# Shaping a nanobody against a bacterial HMA domain

The target is a bacterial HMA domain-containing protein, and the binder is a nanobody (VHH).

Target sequence: MATLLLRFDELEPADVPRVEALLLEMPGVFGAVASAAEDCAEVDFEDDEVDIDRLIERVQDAGFQAHISG

Starting nanobody: QVQLQESGGGLVQAGGSLRLSCAASGRTDSLYAMGWFRQAPGKEREFVAAVGLTLGRTYYADSVKGRFTISRDNAKNTVFLQMNSLKPEDTAVYYCAGISDVVFSRDSSSWDYWGKGTQVTVSS

This is the structural model for those sequences.
């Protein structure tokens, strides 16, 4: 069980539910909380079932500018 | 570098309460989470609680859920562990921990910074 912090360039408040739903559709993800105020999402996942690079790719394919900072 | 300093440990009777504090100093803007682990004699270090420093989400081991509350100050440099309804099995050295990786887990090996620990002893 692990948690990933994703950053967004600019996350609109109206997009928060869509980002959370998208993340929760991914295999191994059991939690997602996004914040437009902080331009980020925290993703809870089973660390033996989730590829972080694939997760980022899926989010970017949906049109969000997501990245890992730091 | 980040330095962590715990305080607030001590001896308390079963059913009692203690509040632990952990002050972070140094490059604290590099931290993504802070948390607490504990280690009883002869046992492995185990996860107790964590708080994410970006969104303020909290995470708890099942054994402490409902009894312990992790929180942080507004400056995000200090975290607290409020321990209520203490049991003798809560007796351990409690360690503050911090992580600067964007991924954190309940495995102690994934955490970067550690305090020296504070003893909590719960008498029956």
């Amino acid at each position: 069980m692990a948690t990933l912090l994703l950053r967004f360039d600019e996350l609109e408040p109206a997009d928060v539910p869509r980002v959370e739903a998208l993340l929760l559709e991914m295999p191994g993800v059991f939690g997602a909380v996004a914040s437009a105020a902080e331009d980020c999402a925290e993703v809870d996942f089973e660390d033996d079932e989730v590829d972080i690079d694939r997760l980022i790719e899926r989010v970017q394919d949906a049109g969000f500018q997501a990245h890992i900072s730091g | 570098q980040v330095q962590l300093q715990e305080s607030g440990g001590g001896l308390v009777q079963a059913g009692g309460s203690l509040r632990l504090s952990c002050a972070a100093s140094g490059r604290t803007d590099s931290l993504y989470a802070m948390g607490w682990f504990r280690q009883a004699p002869g046992k492995e270090r185990e996860f107790v609680a964590a708080v994410g420093l970006t969104l303020g989400r909290t995470y708890y081991a099942d054994s402490v859920k409902g009894r312990f509350t992790i929180s942080r100050d507004n400056a995000k440099n200090t975290v607290f562990l409020q321990m209520n309804s203490l049991k003798p099995e809560d007796t351990a050295v409690y360690y503050c921990a911090g992580i600067s990786d964007v991924v954190f887990s309940r495995d102690s090996s994934s955490w970067d910074y550690w305090g020296k620990g504070t003893q909590v002893t719960v008498s029956s």

Residues are numbered sequentially along each chain, without an antibody numbering scheme. All structures here are models, and every effect on binding is a computed estimate that has not been tested by experiment.

The site lies mainly on the target's β-strands. The nanobody's CDR3 runs alongside the first strand, forming backbone hydrogen bonds with target Thr3 and Leu5. CDR1 also touches Leu5, while CDR2 covers a patch that includes target Val33, Cys40 and the acidic Glu38, Glu42 and Asp44.

Each round makes one or two substitutions in the reference, which is the starting nanobody until a variant with better predicted binding replaces it.

## The acidic patch and the strand edge

Round 1 makes R57D in CDR2, and computed binding goes down sharply. Binder Arg57 lies against target Val33 and forms salt bridges with Glu42 and Asp44. With aspartate there, the model cannot place the nanobody reliably. The likely reason is that a short, negative side chain gives up those bridges and faces acids that repel it. The reference keeps Arg57.

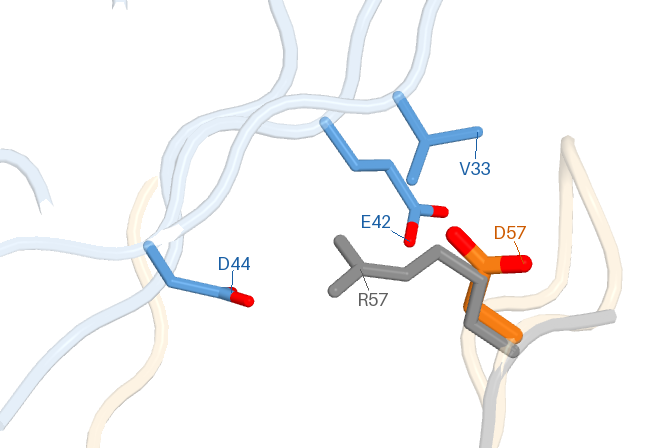
R57D beside target Val33, Glu42 and Asp44, with the old side chain in gray, the new one in orange and target residues in blue. These views use one predicted model apiece and draw its polar contacts as dashes; the description keeps to bonds found in a majority of the models.

Round 2 combines T54I in CDR2 with V102D in CDR3, and the variant is predicted to bind more tightly. At position 54, threonine touches target Leu5, whereas isoleucine reaches Glu38. Binder Asp102 keeps valine's backbone hydrogen bond to Leu5 and its contact with Ile68. It lets go of Leu4 but gains hydrogen bonds to Ser69 and the Gly70 backbone.

Aspartate plausibly suits the polar groups at this end of the target chain, and isoleucine adds nonpolar surface, though the credit cannot be divided. Both enter the reference.

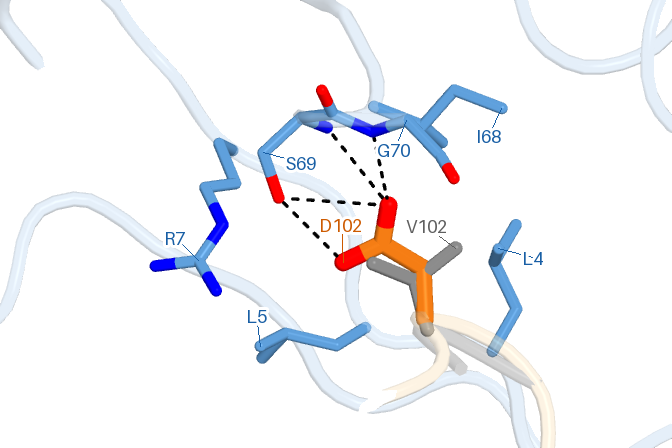
V102D with target Leu4, Leu5, Arg7, Ile68, Ser69 and Gly70.

## CDR1 and CDR2 over the sheet

In round 3, Y32D in CDR1 joins Y59M in CDR2, and computed binding goes down. Binder Tyr32 rests on target Leu5 and hydrogen-bonds to Arg7. Aspartate makes a salt bridge with Arg7 but no longer covers Leu5. Methionine at 59 loses tyrosine's hydrogen bond to target Glu42 and only grazes Thr3. The new bridge seems not to repay what the rings supplied, although either substitution could be responsible. Neither is kept.

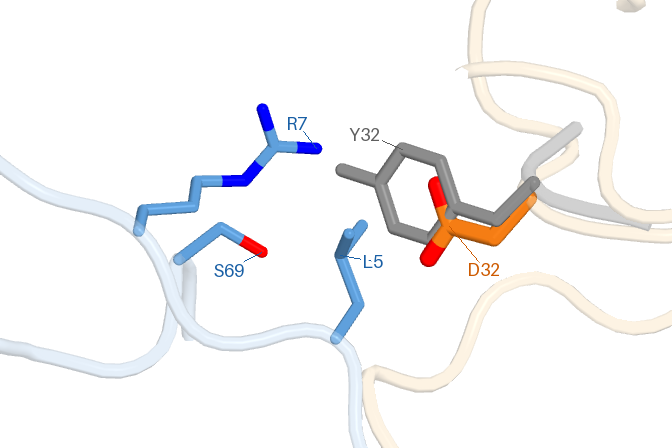
Y32D near target Leu5, Arg7 and Ser69.

Round 4 pairs L55A with Y59R, both in CDR2, and predicted binding is much weaker. In the reference, Leu55 contacts target Glu38, Cys40 and Glu42, and Tyr59 hydrogen-bonds to Glu42. The variant has no dependable modeled arrangement from which to read new contacts. Alanine may leave a gap, or arginine may fit poorly despite the nearby acids. The reference stands.

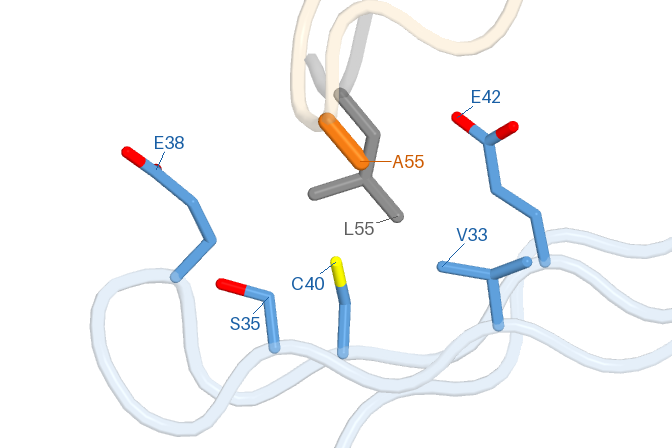
L55A with target Val33, Ser35, Glu38, Cys40 and Glu42.

## Polar anchors and the CDR3 strand

Round 5 brings R57Y and D102T, a pair predicted to bind far more weakly. Again the model finds no trustworthy placement. Tyrosine cannot reproduce Arg57's salt bridges to target Glu42 and Asp44, and threonine lacks the carboxylate that Asp102 offers to Ser69 and Gly70. The loss echoes round 1, but this pair alone cannot pin it on position 57. Both are dropped.

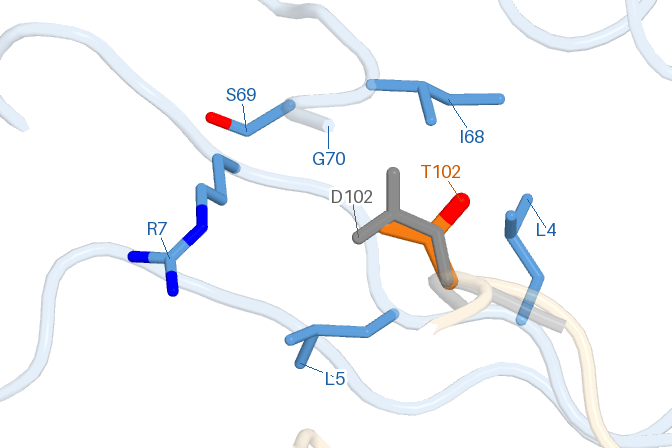
D102T beside target Leu4, Leu5, Arg7, Ile68, Ser69 and Gly70.

With F104M in CDR3, round 6 sends computed binding up. Binder Phe104 leans on target Thr3 and shares a backbone hydrogen bond with it. Methionine retains only the bond, and the neighboring Val103 and Ser105 loosen their contacts with target Leu4 and Ala2. These losses do not explain the gain, though a flexible side chain may sit more easily beside the paired strands. Met104 joins the reference.

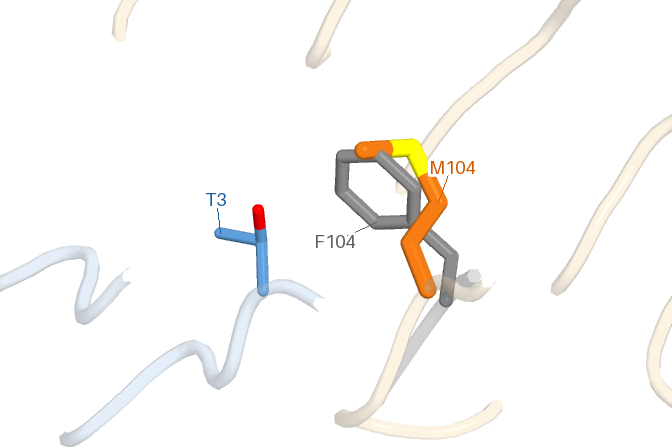
F104M next to target Thr3.

## Around target Leu5

Round 7 tries I54F, and predicted binding is essentially unchanged. In the current reference, Ile54 touches target Leu5 and Glu38. Phenylalanine keeps Leu5 and exchanges Glu38 for Arg7, while binder Leu55 picks up Val33. The position appears to accept either hydrophobic shape, and Ile54 stays.

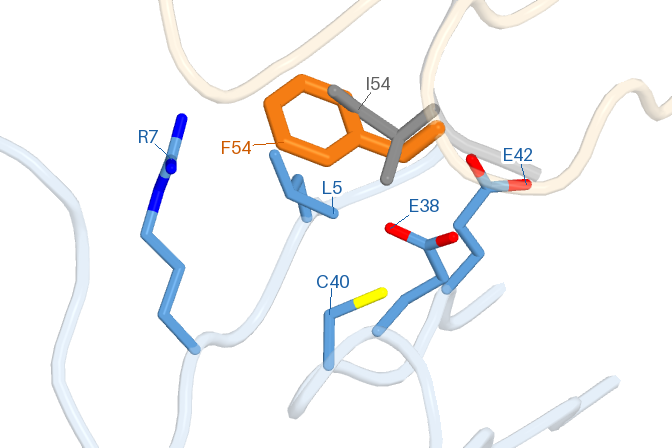
I54F among target Leu5, Arg7, Glu38, Cys40 and Glu42.

Round 8 makes D102T and S105R in CDR3, leaving computed binding about level. Threonine keeps the backbone bond to target Leu5 but loses Asp102's contacts with Ile68, Ser69 and Gly70. Binder Ser105 hardly reaches target Met1 and Ala2, whereas arginine forms a salt bridge with Asp47. Binder Val103 also gains contact with Phe45.

Gains may offset losses, or neither substitution may matter much. Since Thr102 is tolerated here, R57Y becomes the likelier cause of the drop in round 5. The reference is unchanged.

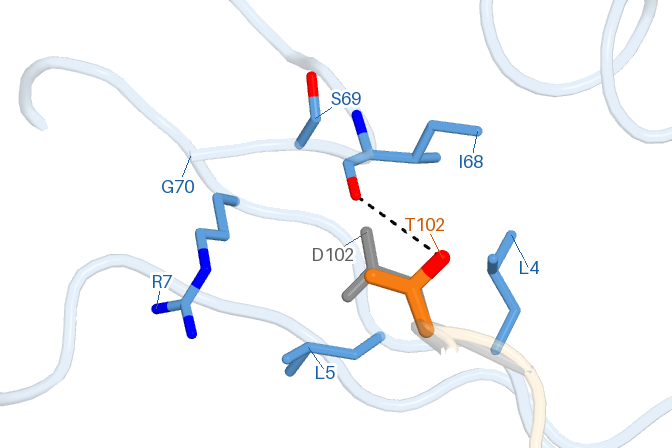
D102T with target Leu4, Leu5, Arg7, Ile68, Ser69 and Gly70.

Round 9 tests I54N, which is predicted to bind more weakly. Asparagine still touches target Leu5 but loses isoleucine's contact with Glu38. That loss is unlikely to be the whole reason, since phenylalanine gives up the same contact at no evident cost. More probably, the surface around Leu5 prefers a nonpolar neighbor to an amide that must shed water without finding a partner. Ile54 is retained.

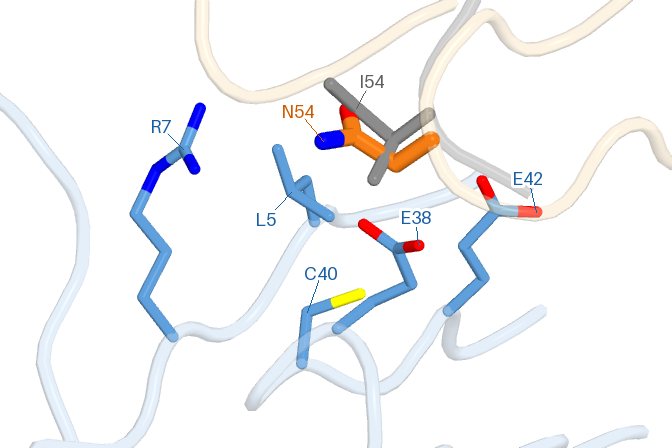
I54N among target Leu5, Arg7, Glu38, Cys40 and Glu42.

## Around target Glu42

In round 10, G52L in CDR2 makes computed binding go up. Glycine has no side chain and no lasting contact with the target, while leucine reaches Thr3 and Glu42. Its neighbors adjust too: binder Leu55 gains target Ser35, and Tyr59 trades its hydrogen bond to Glu42 for bonds to Thr3 and Asp44. Leucine probably fills vacant space, a reminder that even a glutamate offers a carbon stem to lie against. Leu52 is carried forward.

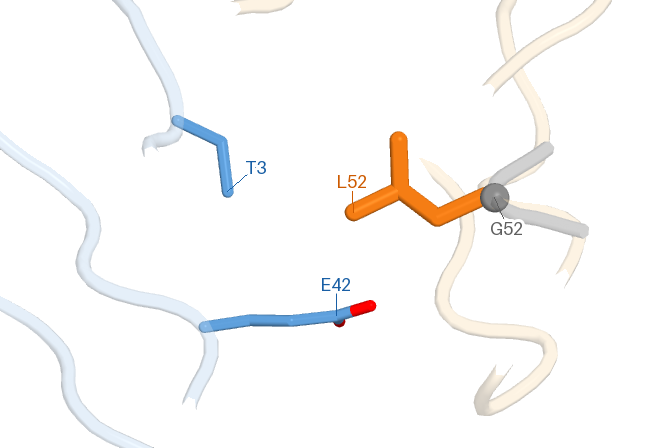
G52L facing target Thr3 and Glu42.

Round 11 introduces Y32F, and the nanobody is predicted to bind more tightly. Binder Tyr32 now contacts target Leu5 and Glu42, with its hydroxyl bonded to Glu42. Phenylalanine keeps both contacts without that bond, and binder Arg106 slips away from target Met1.

The contacts alone do not account for the improvement. One possibility is that burying the hydroxyl costs more than its hydrogen bond returns. A useful role for the ring itself would also fit round 3. Phe32 becomes part of the reference.

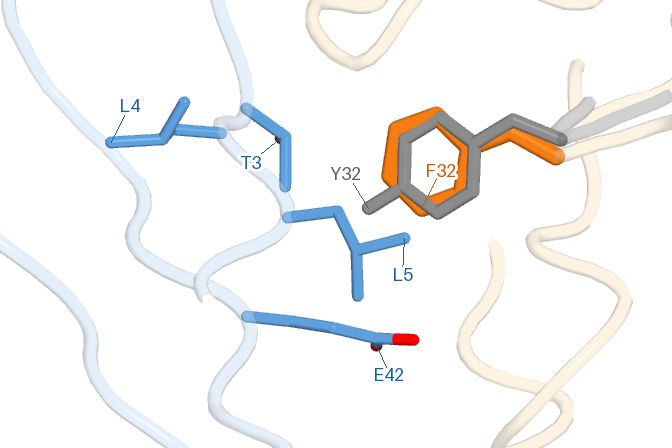
Y32F with target Thr3, Leu4, Leu5 and Glu42.

Round 12 couples L55Q in CDR2 with V103T in CDR3, and computed binding goes down. Binder Leu55 spans target Ser35, Glu38, Cys40 and Glu42. Glutamine hydrogen-bonds to Glu42 and the Val33 backbone but leaves Ser35, Glu38 and Cys40. At 103, valine and threonine both merely brush the target around Leu4 and Phase-adjacent residues such as Thr3 and Phe45. The contacts point toward lost coverage at 55, though a cost from the more polar Thr103 cannot be excluded. Neither is adopted.

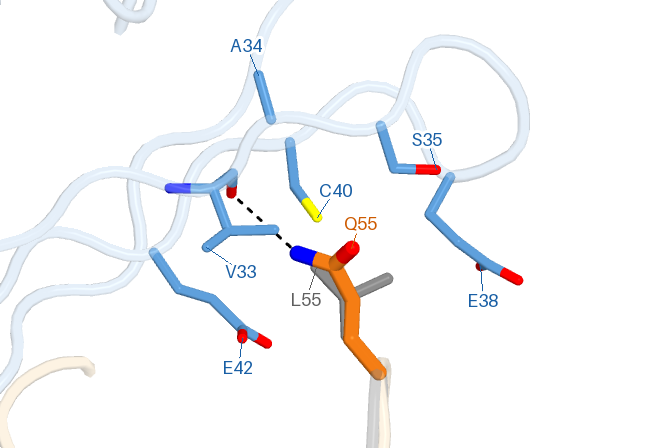
L55Q with target Val33, Ala34, Ser35, Glu38, Cys40 and Glu42.

## The CDR3 rim

Round 13 makes S108P, with no appreciable change in predicted binding. Neither serine nor proline holds a contact with the target from this part of CDR3. Proline restricts the backbone, but any stiffening brings no visible benefit, so Ser108 stays.

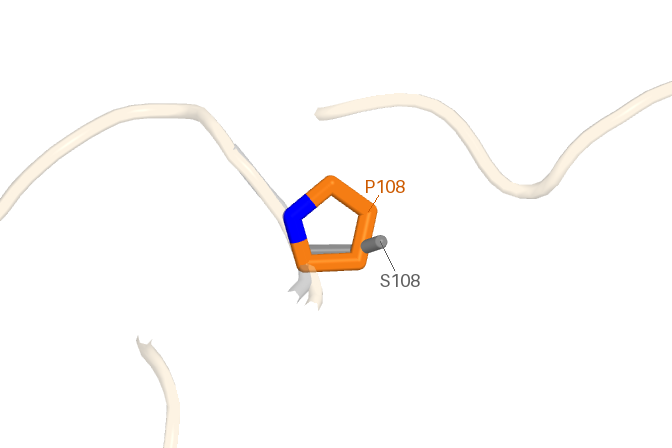
S108P, with no target residue close enough to be drawn.

Round 14 tries S105T together with S108P, and computed binding holds steady. Like serine, threonine at 105 only skims target Met1 and Ala2, and position 108 remains out of contact. An extra methyl group seems to find little to cover at this rim. The pair is set aside.

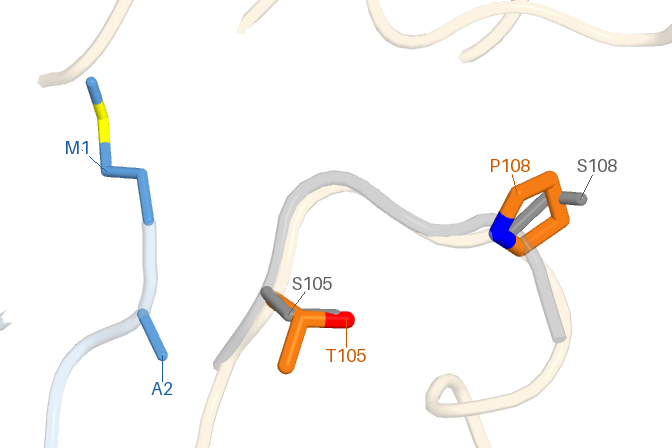
S105T and S108P, shown with target Met1 and Ala2.

Round 15 takes S105T alone, and it is predicted to bind about as well as the reference. Its contact with target Met1 and Ala2 stays slight, although binder Arg106 regains Met1. Each half of round 14 is thus neutral by itself, so that result is unlikely to hide opposing effects. Ser105 remains.

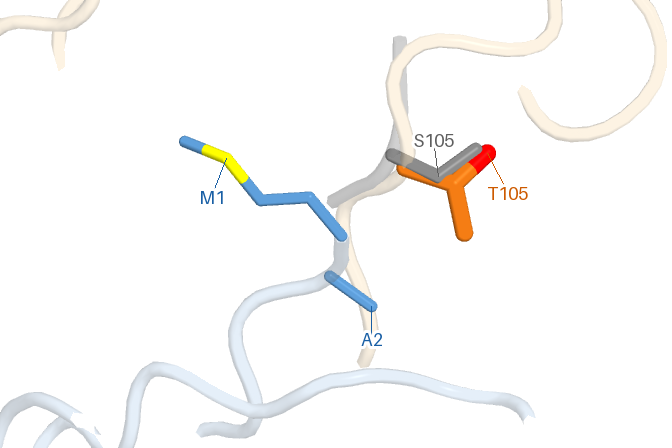
S105T near target Met1 and Ala2.

## The CDR2 leucines

In round 16, L55Y sends computed binding down steeply. Tyrosine keeps leucine's contacts with target Ser35, Glu38, Cys40 and Glu42, adds Val33, and hydrogen-bonds to the Ser35 backbone. Elsewhere, binder Ile54 gains Cys40 and Asp102 forms a salt bridge with Arg7, but Arg57 loses a hydrogen bond to the Glu42 backbone.

The added contacts give no warning of so large a drop. The bulky ring may push CDR2 out of position. Together with the alanine and glutamine variants, this suggests a site suited to a medium-sized nonpolar residue. Leu55 is kept.

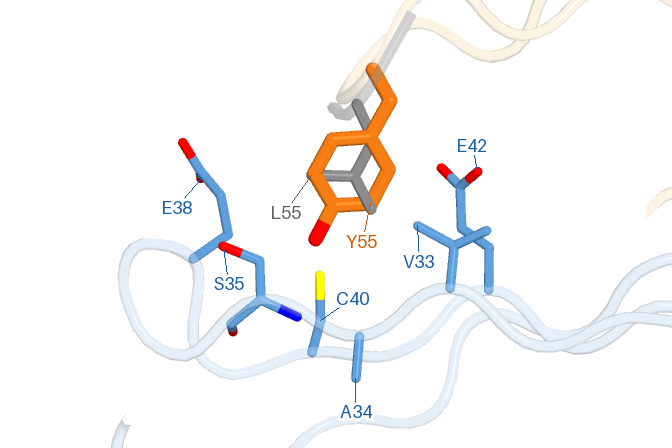
L55Y with target Val33, Ala34, Ser35, Glu38, Cys40 and Glu42.

Round 17 makes L52Y, and the variant is predicted to bind much more weakly. Tyrosine preserves leucine's contact with target Glu42 and both touches and hydrogen-bonds to Thr3. However, binder Tyr59 loses its bond to Thr3 and its close fit against Asp44, moving toward Met1, and Arg57 again loses its bond to the Glu42 backbone. The space that glycine leaves empty and leucine fills seems too small for tyrosine without disturbing its neighbors. Leu52 stays.

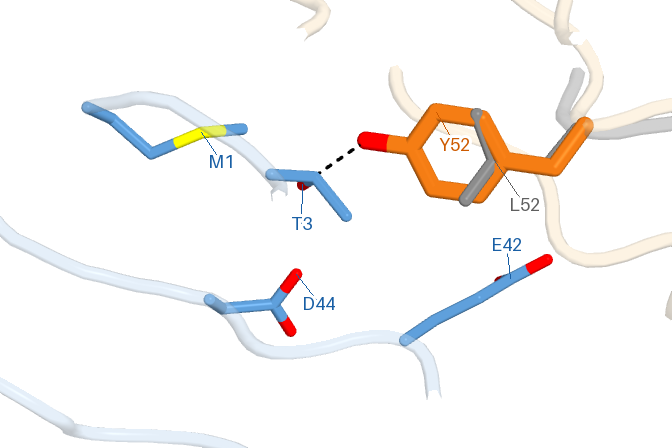
L52Y with target Met1, Thr3, Glu42 and Asp44.

## What the target asks of a binder

The best design overall is the reference from round 11, carrying Y32F, G52L, T54I, V102D and F104M. It is predicted to bind far more tightly than the starting nanobody, and its interface is modeled with confidence.

Final nanobody: QVQLQESGGGLVQAGGSLRLSCAASGRTDSLFAMGWFRQAPGKEREFVAAVLLILGRTYYADSVKGRFTISRDNAKNTVFLQMNSLKPEDTAVYYCAGISDDVMSRDSSSWDYWGKGTQVTVSS

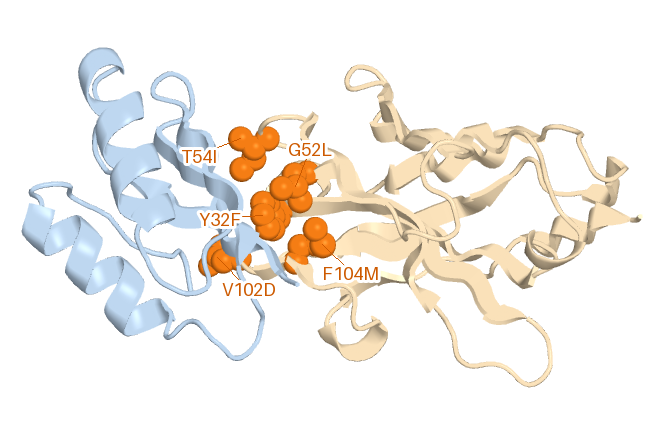
The final complex, with the target in pale blue, the nanobody in pale orange and side chains that differ from the start as orange spheres.

The predictions favor a positive charge at binder position 57, where arginine bridges target Glu42 and Asp44. Beside it, Tyr59 hydrogen-bonds to Thr3 and Asp44, though its contribution is never isolated. Over the sheet, they favor nonpolar side chains of fitting size: phenylalanine at 32 and isoleucine or phenylalanine at 54 against Leu5, leucine at 52 against Glu42, and leucine at 55 across Ser35, Glu38, Cys40 and Glu42.

In CDR3, the favored designs keep backbone bonds from positions 102 and 104 to target Leu5 and Thr3. Methionine is preferred to phenylalanine at 104. Aspartate at 102 suits Ser69 and Gly70, although threonine is tolerated alongside Arg105. The substitutions tried at 105 and 108 offer no computed gain.

The models argue against an acid at 57, a polar amide at 54, and tyrosine at 52 or 55. They also caution against adding a hydrogen bond or salt bridge at the expense of a well-seated hydrophobic side chain.